Reshaping a minibinder for the ClpS surface

The site posed a problem of mixed chemistry: how to cover exposed hydrophobic side chains while also satisfying the charges and backbone groups around them. It lay where loops meet helices on the ATP-dependent Clp protease adapter protein ClpS from Actinomycetaceae, and the binder was a helical protein of 87 residues.

Target sequence: MPSTTALPQGATSTRSTPIPSWRTVVWDDPVNLMDYVTGVFIRHFGYSEPKARALMMEVHTRGRAVVSIGMRERMEADVVAMHGYGLKATLEAVS

Starting binder: MDKEERKEAERIRKFFKREIKKAKKVLKEFPGEEDLRWYYEMIKEFKAKLEELIEKGDIELVRKLNRIFSINNRNDRELVRKLRRNQ

Here is the predicted structure of the unmutated complex.
């Protein structure tokens, strides 16, 4: 068995699962295409239809929704993807 | 809307009408293809919104709707090409 005590200290901390520190936010849009937005969330994020529709309704009713949380680079890619679907989206640091 | 904006809106309306007809035919060609059904339902939603925005005279939103539609139309055409190659 490898020296588990030596491995868990600094190495485990430096190689641990990345902690999500950023989020992708989608904002309401005057075009307001509810079924389209739901479909984008299903297709891009792989969410279930009920989850995607709940997020879409949050965008519609509250003006915005956090649609994804994760590492900065991934969330940046998600924002770019949302723009590619024609949605208004921004990146936010989790505080 | 002014005269040129009404012409633009009419061109967009005709574009949506043509693409809806194409999508319906393609869906018959590939029954059960979920992505094609999604596209067909999406463009019907876009057509309804287009008529609403034209009536309101909101050319900037008409243009925005058309940009979103055009992105999805290109993606759908690429999907159809792939499906036909696999036949």
């Amino acid at each position: 068995m490898p020296s588990t005590t030596a491995l868990p200290q600094g190495a485990t901390s430096t190689r641990s699962t990345p902690i999500p520190s950023w989020r992708t936010v989608v904002w309401d849009d005057p075009v307001n295409l509810m079924d389209y937005v739901t479909g984008v969330f299903i297709r891009h994020f792989g969410y279930s239809e009920p989850k995607a529709r709940a997020l879409m309704m949050e965008v519609h009713t509250r003006g915005r929704a956090v649609v994804s949380i994760g590492m900065r680079e991934r969330m940046e890619a998600d924002v770019v993807a949302m723009h590619g679907y024609g949605l208004k989206a921004t990146l936010e640091a989790v505080s | 809307m002014d005269k040129e904006e009404r012409k633009e809106a009419e061109r967009i309306r005709k574009f949506f009408k043509r693409e809806i007809k194409k999508a319906k035919k393609v869906l018959k060609e590939f029954p059960g293809e979920e992505d094609l059904r999604w596209y067909y339902e999406m463009i019907k939603e876009f057509k309804a919104k287009l008529e609403e925005l034209i009536e309101k005279g909101d050319i900037e939103l008409v243009r925005k709707l058309n940009r979103i539609f055009s992105i999805n139309n290109r993606n759908d055409r690429e999907l159809v090409r792939k499906l036909r190659r696999n036949q």

Nothing here was measured, since both the structures and the effects on binding came from computational prediction.

In the starting model, the binder's second and third helices lay across target V31, L33 and Y36. Salt bridges flanked this patch, joining binder D35 to target R43 and binder K64 to target D29. All changes below were made in the binder, and each variant was compared with the parent, meaning the best design up to that point.

1. F46→I with L61→N gave weaker predicted binding. In the second helix, F46 had touched target L33 and Y36, whereas isoleucine reached only L33. In the third, asparagine lay against target V31 instead of P30, and the nearby salt bridge from binder K64 to target D29 disappeared. Poorer hydrophobic coverage and the missing charge pair may both have contributed.

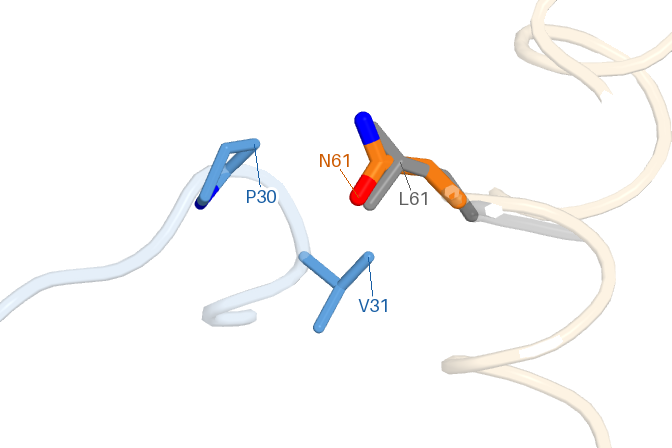
L61→N near target P30 and V31, with the old side chain in gray, the new one in orange and target residues in blue. Only one of the repeated predictions is pictured each time, with dashes for its possible hydrogen bonds; the text goes by what most predictions agree on, which may be fewer bonds.

2. E45→F with F46→R was strongly disfavored by the calculation, which could no longer place the binder reliably. E45 had hydrogen-bonded to the backbone of target M34, D35 and Y36, something a phenyl ring cannot do. Arginine, meanwhile, brought a charge to a position facing target L33 and Y36. Either mismatch could have been responsible.

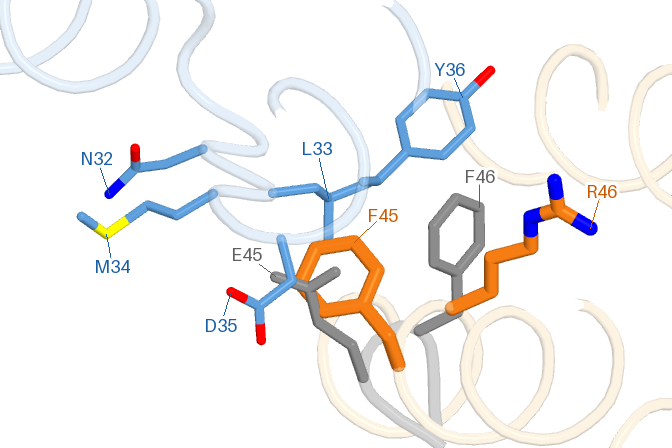
E45→F and F46→R, laid onto the parent's pose, with target L33, M34, D35 and Y36.

3. L61→K with K64→R produced a predicted gain. Where leucine had touched only target P30, lysine lay along both P30 and V31, a reminder that much of its side chain is hydrocarbon. Arginine kept the salt bridge to target D29 and added a hydrogen bond to the backbone of target G86, plausibly because its guanidinium group can serve several partners at once. Binder L53 also reached target V31, although binder I68 left target G86. Both changes were carried into the new parent.

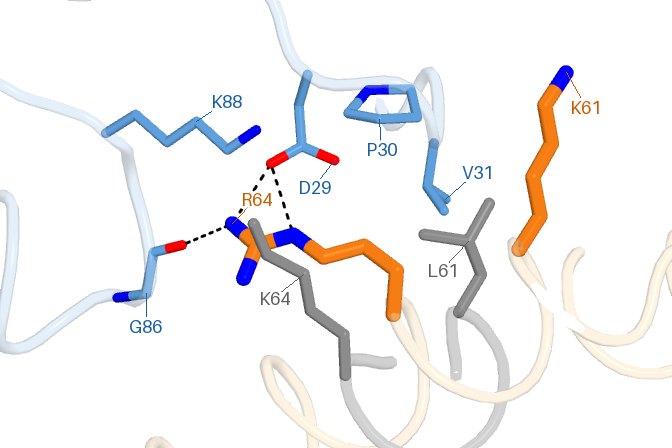
L61→K and K64→R with target D29, P30, V31 and G86.

4. D35→K, F46→Y and L65→S together caused a large predicted loss and left the binding pose uncertain. Binder D35 had paired with target R43, so lysine replaced an attraction with a likely repulsion. Serine removed most of the side chain that had covered target V31 and L33, and tyrosine added a hydroxyl beside the same patch. Their separate effects could not be told apart.

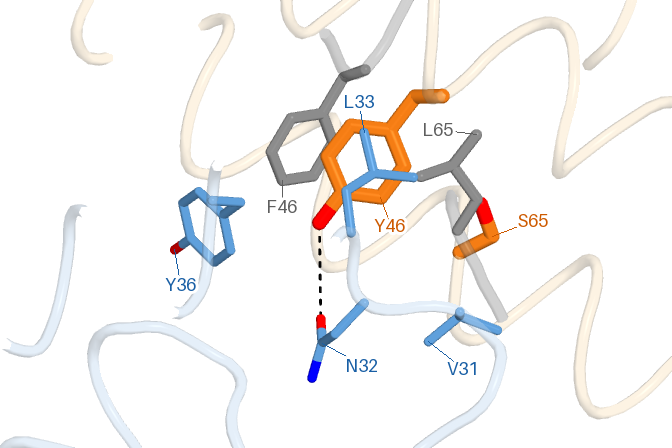
F46→Y and L65→S near target V31, L33 and Y36.

5. With F46→H, L65→M and I68→V, predicted binding was much weaker, and no dependable complex emerged. All three original residues had rested on target L33. Histidine is more polar than phenylalanine, methionine more flexible than leucine and valine shorter than isoleucine, so together they may have loosened the fit around that one side chain.

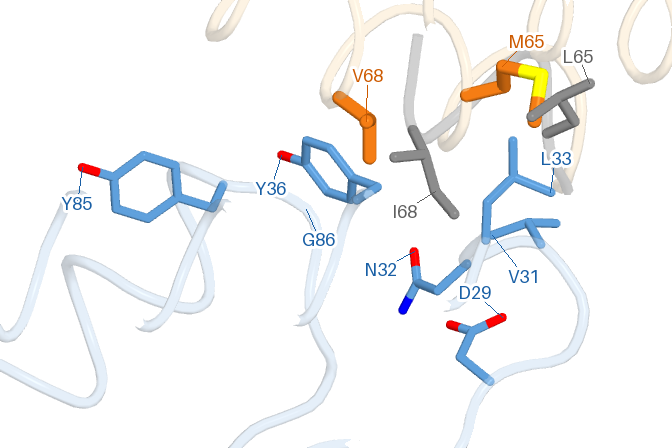
L65→M and I68→V near target V31, L33 and Y36.

6. The calculation heavily disfavored E33→D with I68→V. Binder position 33, in a loop, made no lasting contact with the target in either form. At 68, valine touched target G86 in place of L33. Binder K49 also lost a hydrogen bond to the backbone of target N32, and binder L53 parted from target V31. The local contacts offered little explanation for so large an effect from two conservative changes.

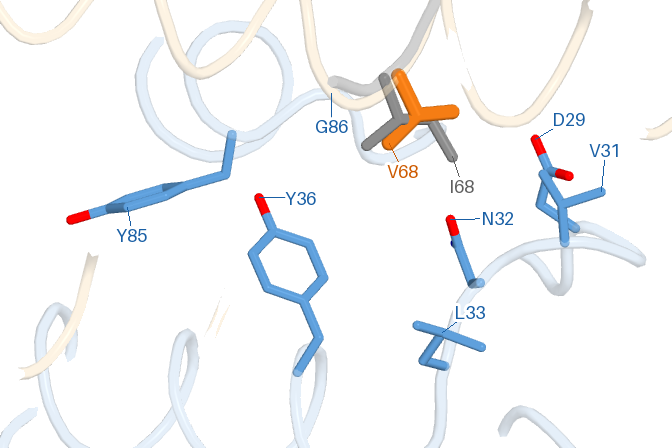
I68→V near target L33, Y36 and G86.

7. W38→F with E45→A led to a steep predicted loss. Tryptophan had touched target Y36, V40, R43 and Y85; phenylalanine kept Y36 and R43 and met G39. Alanine lost every steady contact of E45, including its backbone hydrogen bonds. Those bonds reached the start of a target helix, where exposed amide groups typically suit a carboxylate. Their removal was a plausible cause, though the smaller ring could also have mattered.

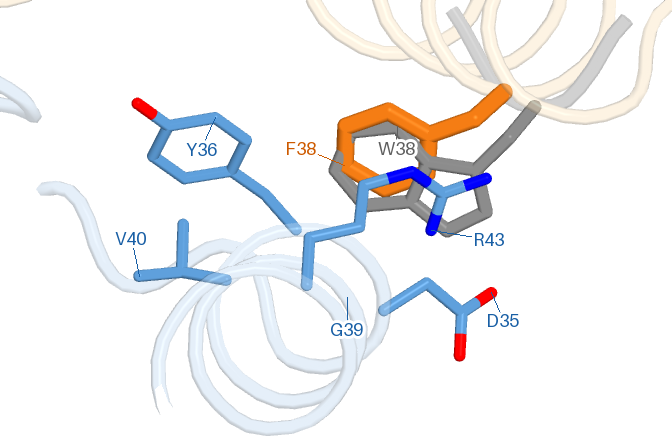
W38→F near target Y36, G39, V40 and R43, with the parent laid onto the new pose.

8. Predicted binding fell sharply with F46→Y and N72→F. Tyrosine stayed on target L33 but no longer touched Y36. Phenylalanine at 72, in the third helix, still met target Y36 but lacked the hydrogen bonds that asparagine had made to it and to the backbone of target Y85. Binder E45 lost part of its backbone bonding too. The added bulk may have disturbed how both helices sat around target Y36.

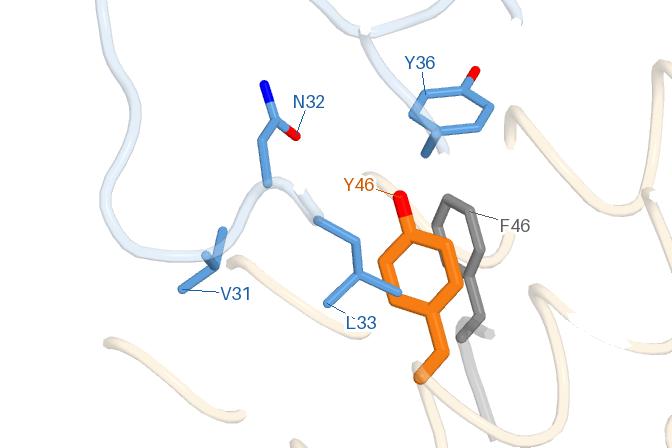
F46→Y near target V31, L33 and Y36.

9. E45→W, L53→V and K61→R were strongly disfavored in the calculation. Tryptophan lay against target L33, D35 and Y36 and hydrogen-bonded to D35, but the glutamate's backbone bonds were gone. Valine at 53 fell short of target V31. Arginine at 61 kept the lysine's contacts and added a hydrogen bond to the backbone of target P30. The new bonds apparently did not make up for what was lost.

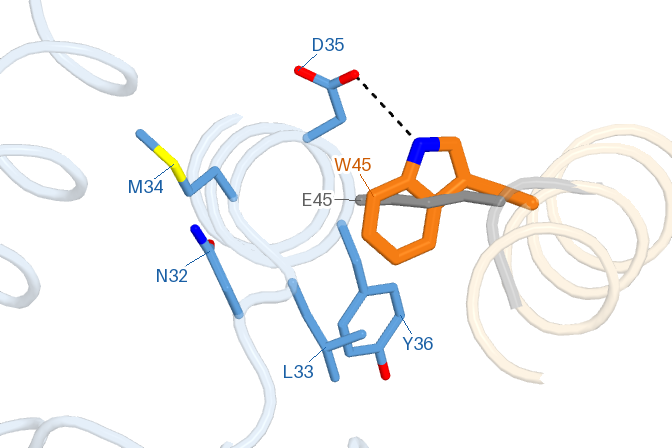
E45→W beside target L33, M34, D35 and Y36.

10. For E45→F with K61→V, the result was a predicted loss. Phenylalanine covered target L33, D35 and Y36 without bonding to their backbone, and valine kept target V31 but gave up P30. Binder K49 and L53 also drew away from target V31. Glutamate sat close to the like-charged target D35, yet removing that repulsion brought no net benefit, which suggested that its hydrogen bonds were worth the price.

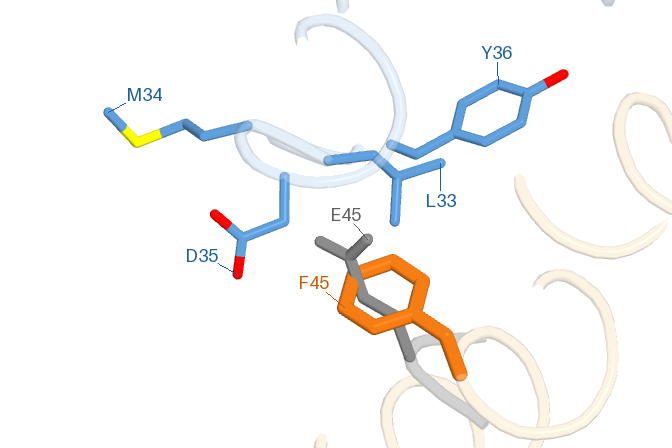
E45→F beside target L33, M34, D35 and Y36.

11. The combination of F46→W, L53→K and L65→I weakened predicted binding. Tryptophan preserved the contacts with target L33 and Y36. However, lysine at 53 did not hold on to target V31, and isoleucine at 65 kept V31 while losing L33. Isoleucine branches closer to the backbone than leucine, so equal size need not mean equal reach. Thinner coverage of the hydrophobic patch was one likely explanation.

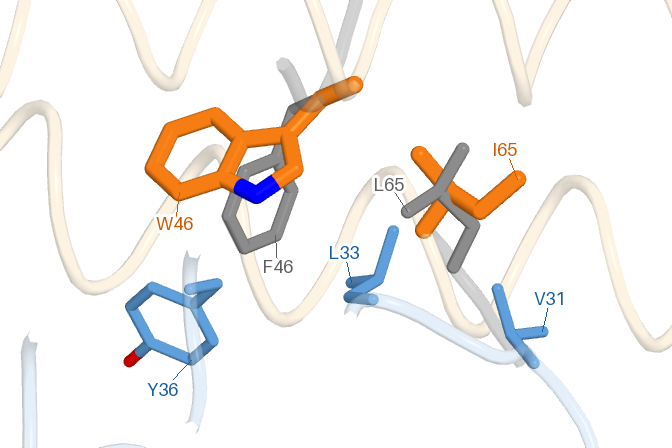
F46→W and L65→I with target V31, L33 and Y36.

12. E45→L with N75→Y was another large predicted loss. Leucine touched target D35 and Y36 but could not hydrogen-bond to the backbone there. In the third helix, N75 had bonded to the backbone of target G84, whereas tyrosine found no stable partner. Both changes traded a backbone-binding side chain for a more hydrophobic one, probably leaving polar groups on the target less well satisfied.

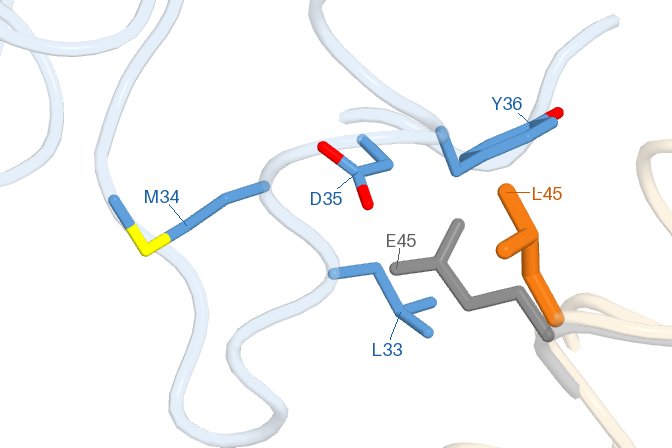
E45→L beside target L33, M34, D35 and Y36.

13. G32→D, W38→F and N72→A were favored by the calculation. Loop position 32 had no steady target contact before or after. Phenylalanine rested on target G39 and R43, a smaller footprint than the tryptophan's, and alanine stayed against target Y36 without the asparagine's hydrogen bonds. The contacts did not explain the gain. They did show that the larger ring and those bonds were dispensable here, pointing more firmly to E45→A as the trouble in variant 7. The parent took on all three changes.

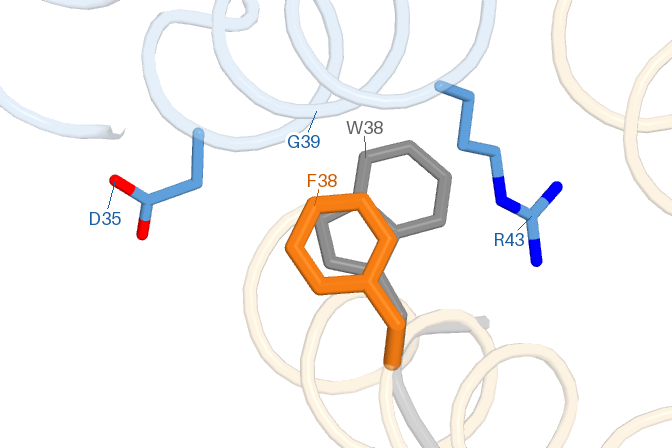
W38→F near target G39 and R43, with the previous parent laid onto the new pose.

14. F38→L, F46→Y and R64→H made predicted binding far weaker, with no trustworthy pose to inspect. R64 had linked target D29, V31 and the backbone of G86, and the shorter, mostly neutral histidine was unlikely to do the same. Leucine removed the flat ring that had lain against target G39 and R43. Tyrosine at 46 again appeared in a disfavored variant, though never as the only change.

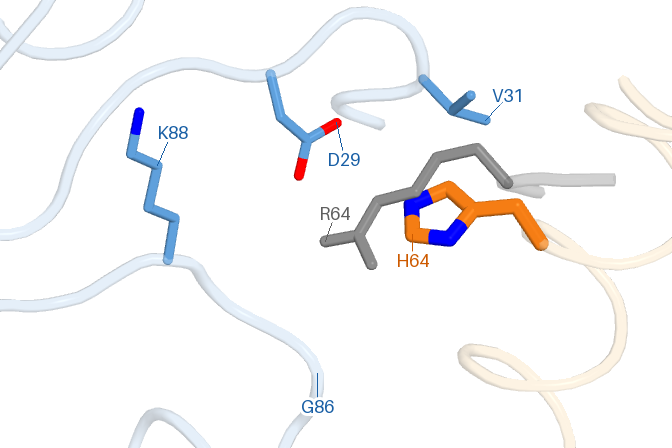
R64→H near target D29, V31, G86 and K88.

15. Predicted binding was stronger with E34→D and I43→G, both in the second helix. E34 had made no persistent target contact, and aspartate only grazed target R43. Binder position 43 stayed clear of the target as either residue. A better-placed negative charge or a small adjustment of the helix might have helped, but the contacts gave no firm answer. This variant became the parent.

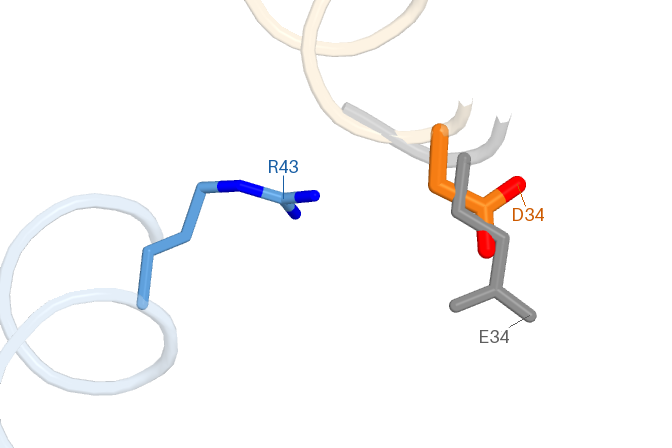
E34→D near target R43.

16. R6→L with I71→A left predicted binding essentially unchanged. Position 6, in the first helix, had no steady contact with the target. I71 had touched target Y85 and G86, and alanine retained only Y85, suggesting that bulk at this edge mattered little. Binder E45 also lost its bonds to the backbone of target M34 and D35, so its full network was apparently not needed in this setting. Neither change was kept.

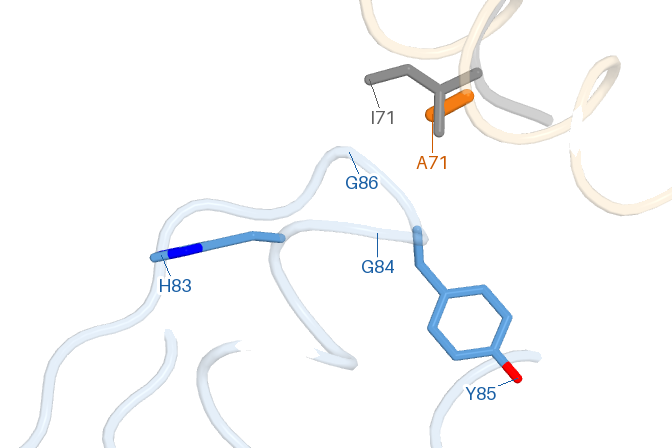
I71→A near target Y85 and G86.

17. V62→I with I68→V was about neutral in the calculation. Position 62 made no regular contact with the target either way. Valine at 68 kept target Y36 but lost L33, and binder E45 shed the same bonds as in variant 16. Since I68→V had also featured in the large predicted losses of variants 5 and 6, its effect seemed to depend on the parent or the accompanying changes. The parent was retained.

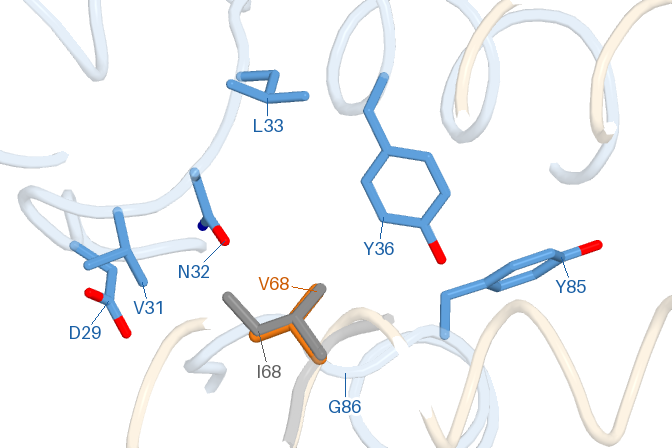
I68→V near target L33, Y36 and G86.

The best design overall was variant 15, which carried G32→D, E34→D, W38→F, I43→G, L61→K, K64→R and N72→A. Its interface was modelled with confidence, and its predicted binding was much stronger than that of the starting design.

Final binder: MDKEERKEAERIRKFFKREIKKAKKVLKEFPDEDDLRFYYEMGKEFKAKLEELIEKGDIEKVRRLNRIFSIANRNDRELVRKLRRNQ

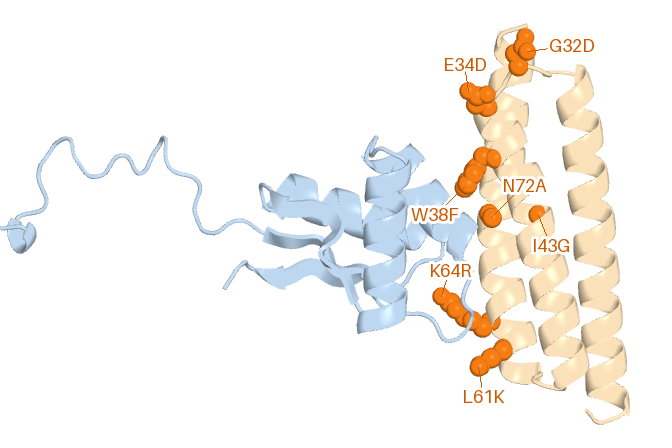
The final complex, with the target in pale blue, the binder in pale orange and side chains that differ from the start as orange spheres.

At this site, the predictions favored close hydrophobic coverage of target V31, L33 and Y36. Binder F46, L53 and L65 supplied much of it, helped by M42, I68 and the hydrocarbon stem of K49. They also favored glutamate at binder position 45, facing the backbone at the start of the target helix. Every variant that replaced E45 or F46 was predicted to bind more weakly, although each carried other changes too.

Around that center, the preferred designs had an acid at binder 35 for target R43, an aromatic ring at 38, lysine at 61 along target P30 and V31, arginine at 64 for target D29 and G86, and asparagine at 75 for the backbone of target G84. Alanine sufficed at binder 72 and was tolerated at 71. The calculations argued against polar or poorly fitting side chains over the hydrophobic patch, against disrupting the flanking charge pairs, and against trading backbone hydrogen bonds at binder 45 and 75 for hydrophobic bulk.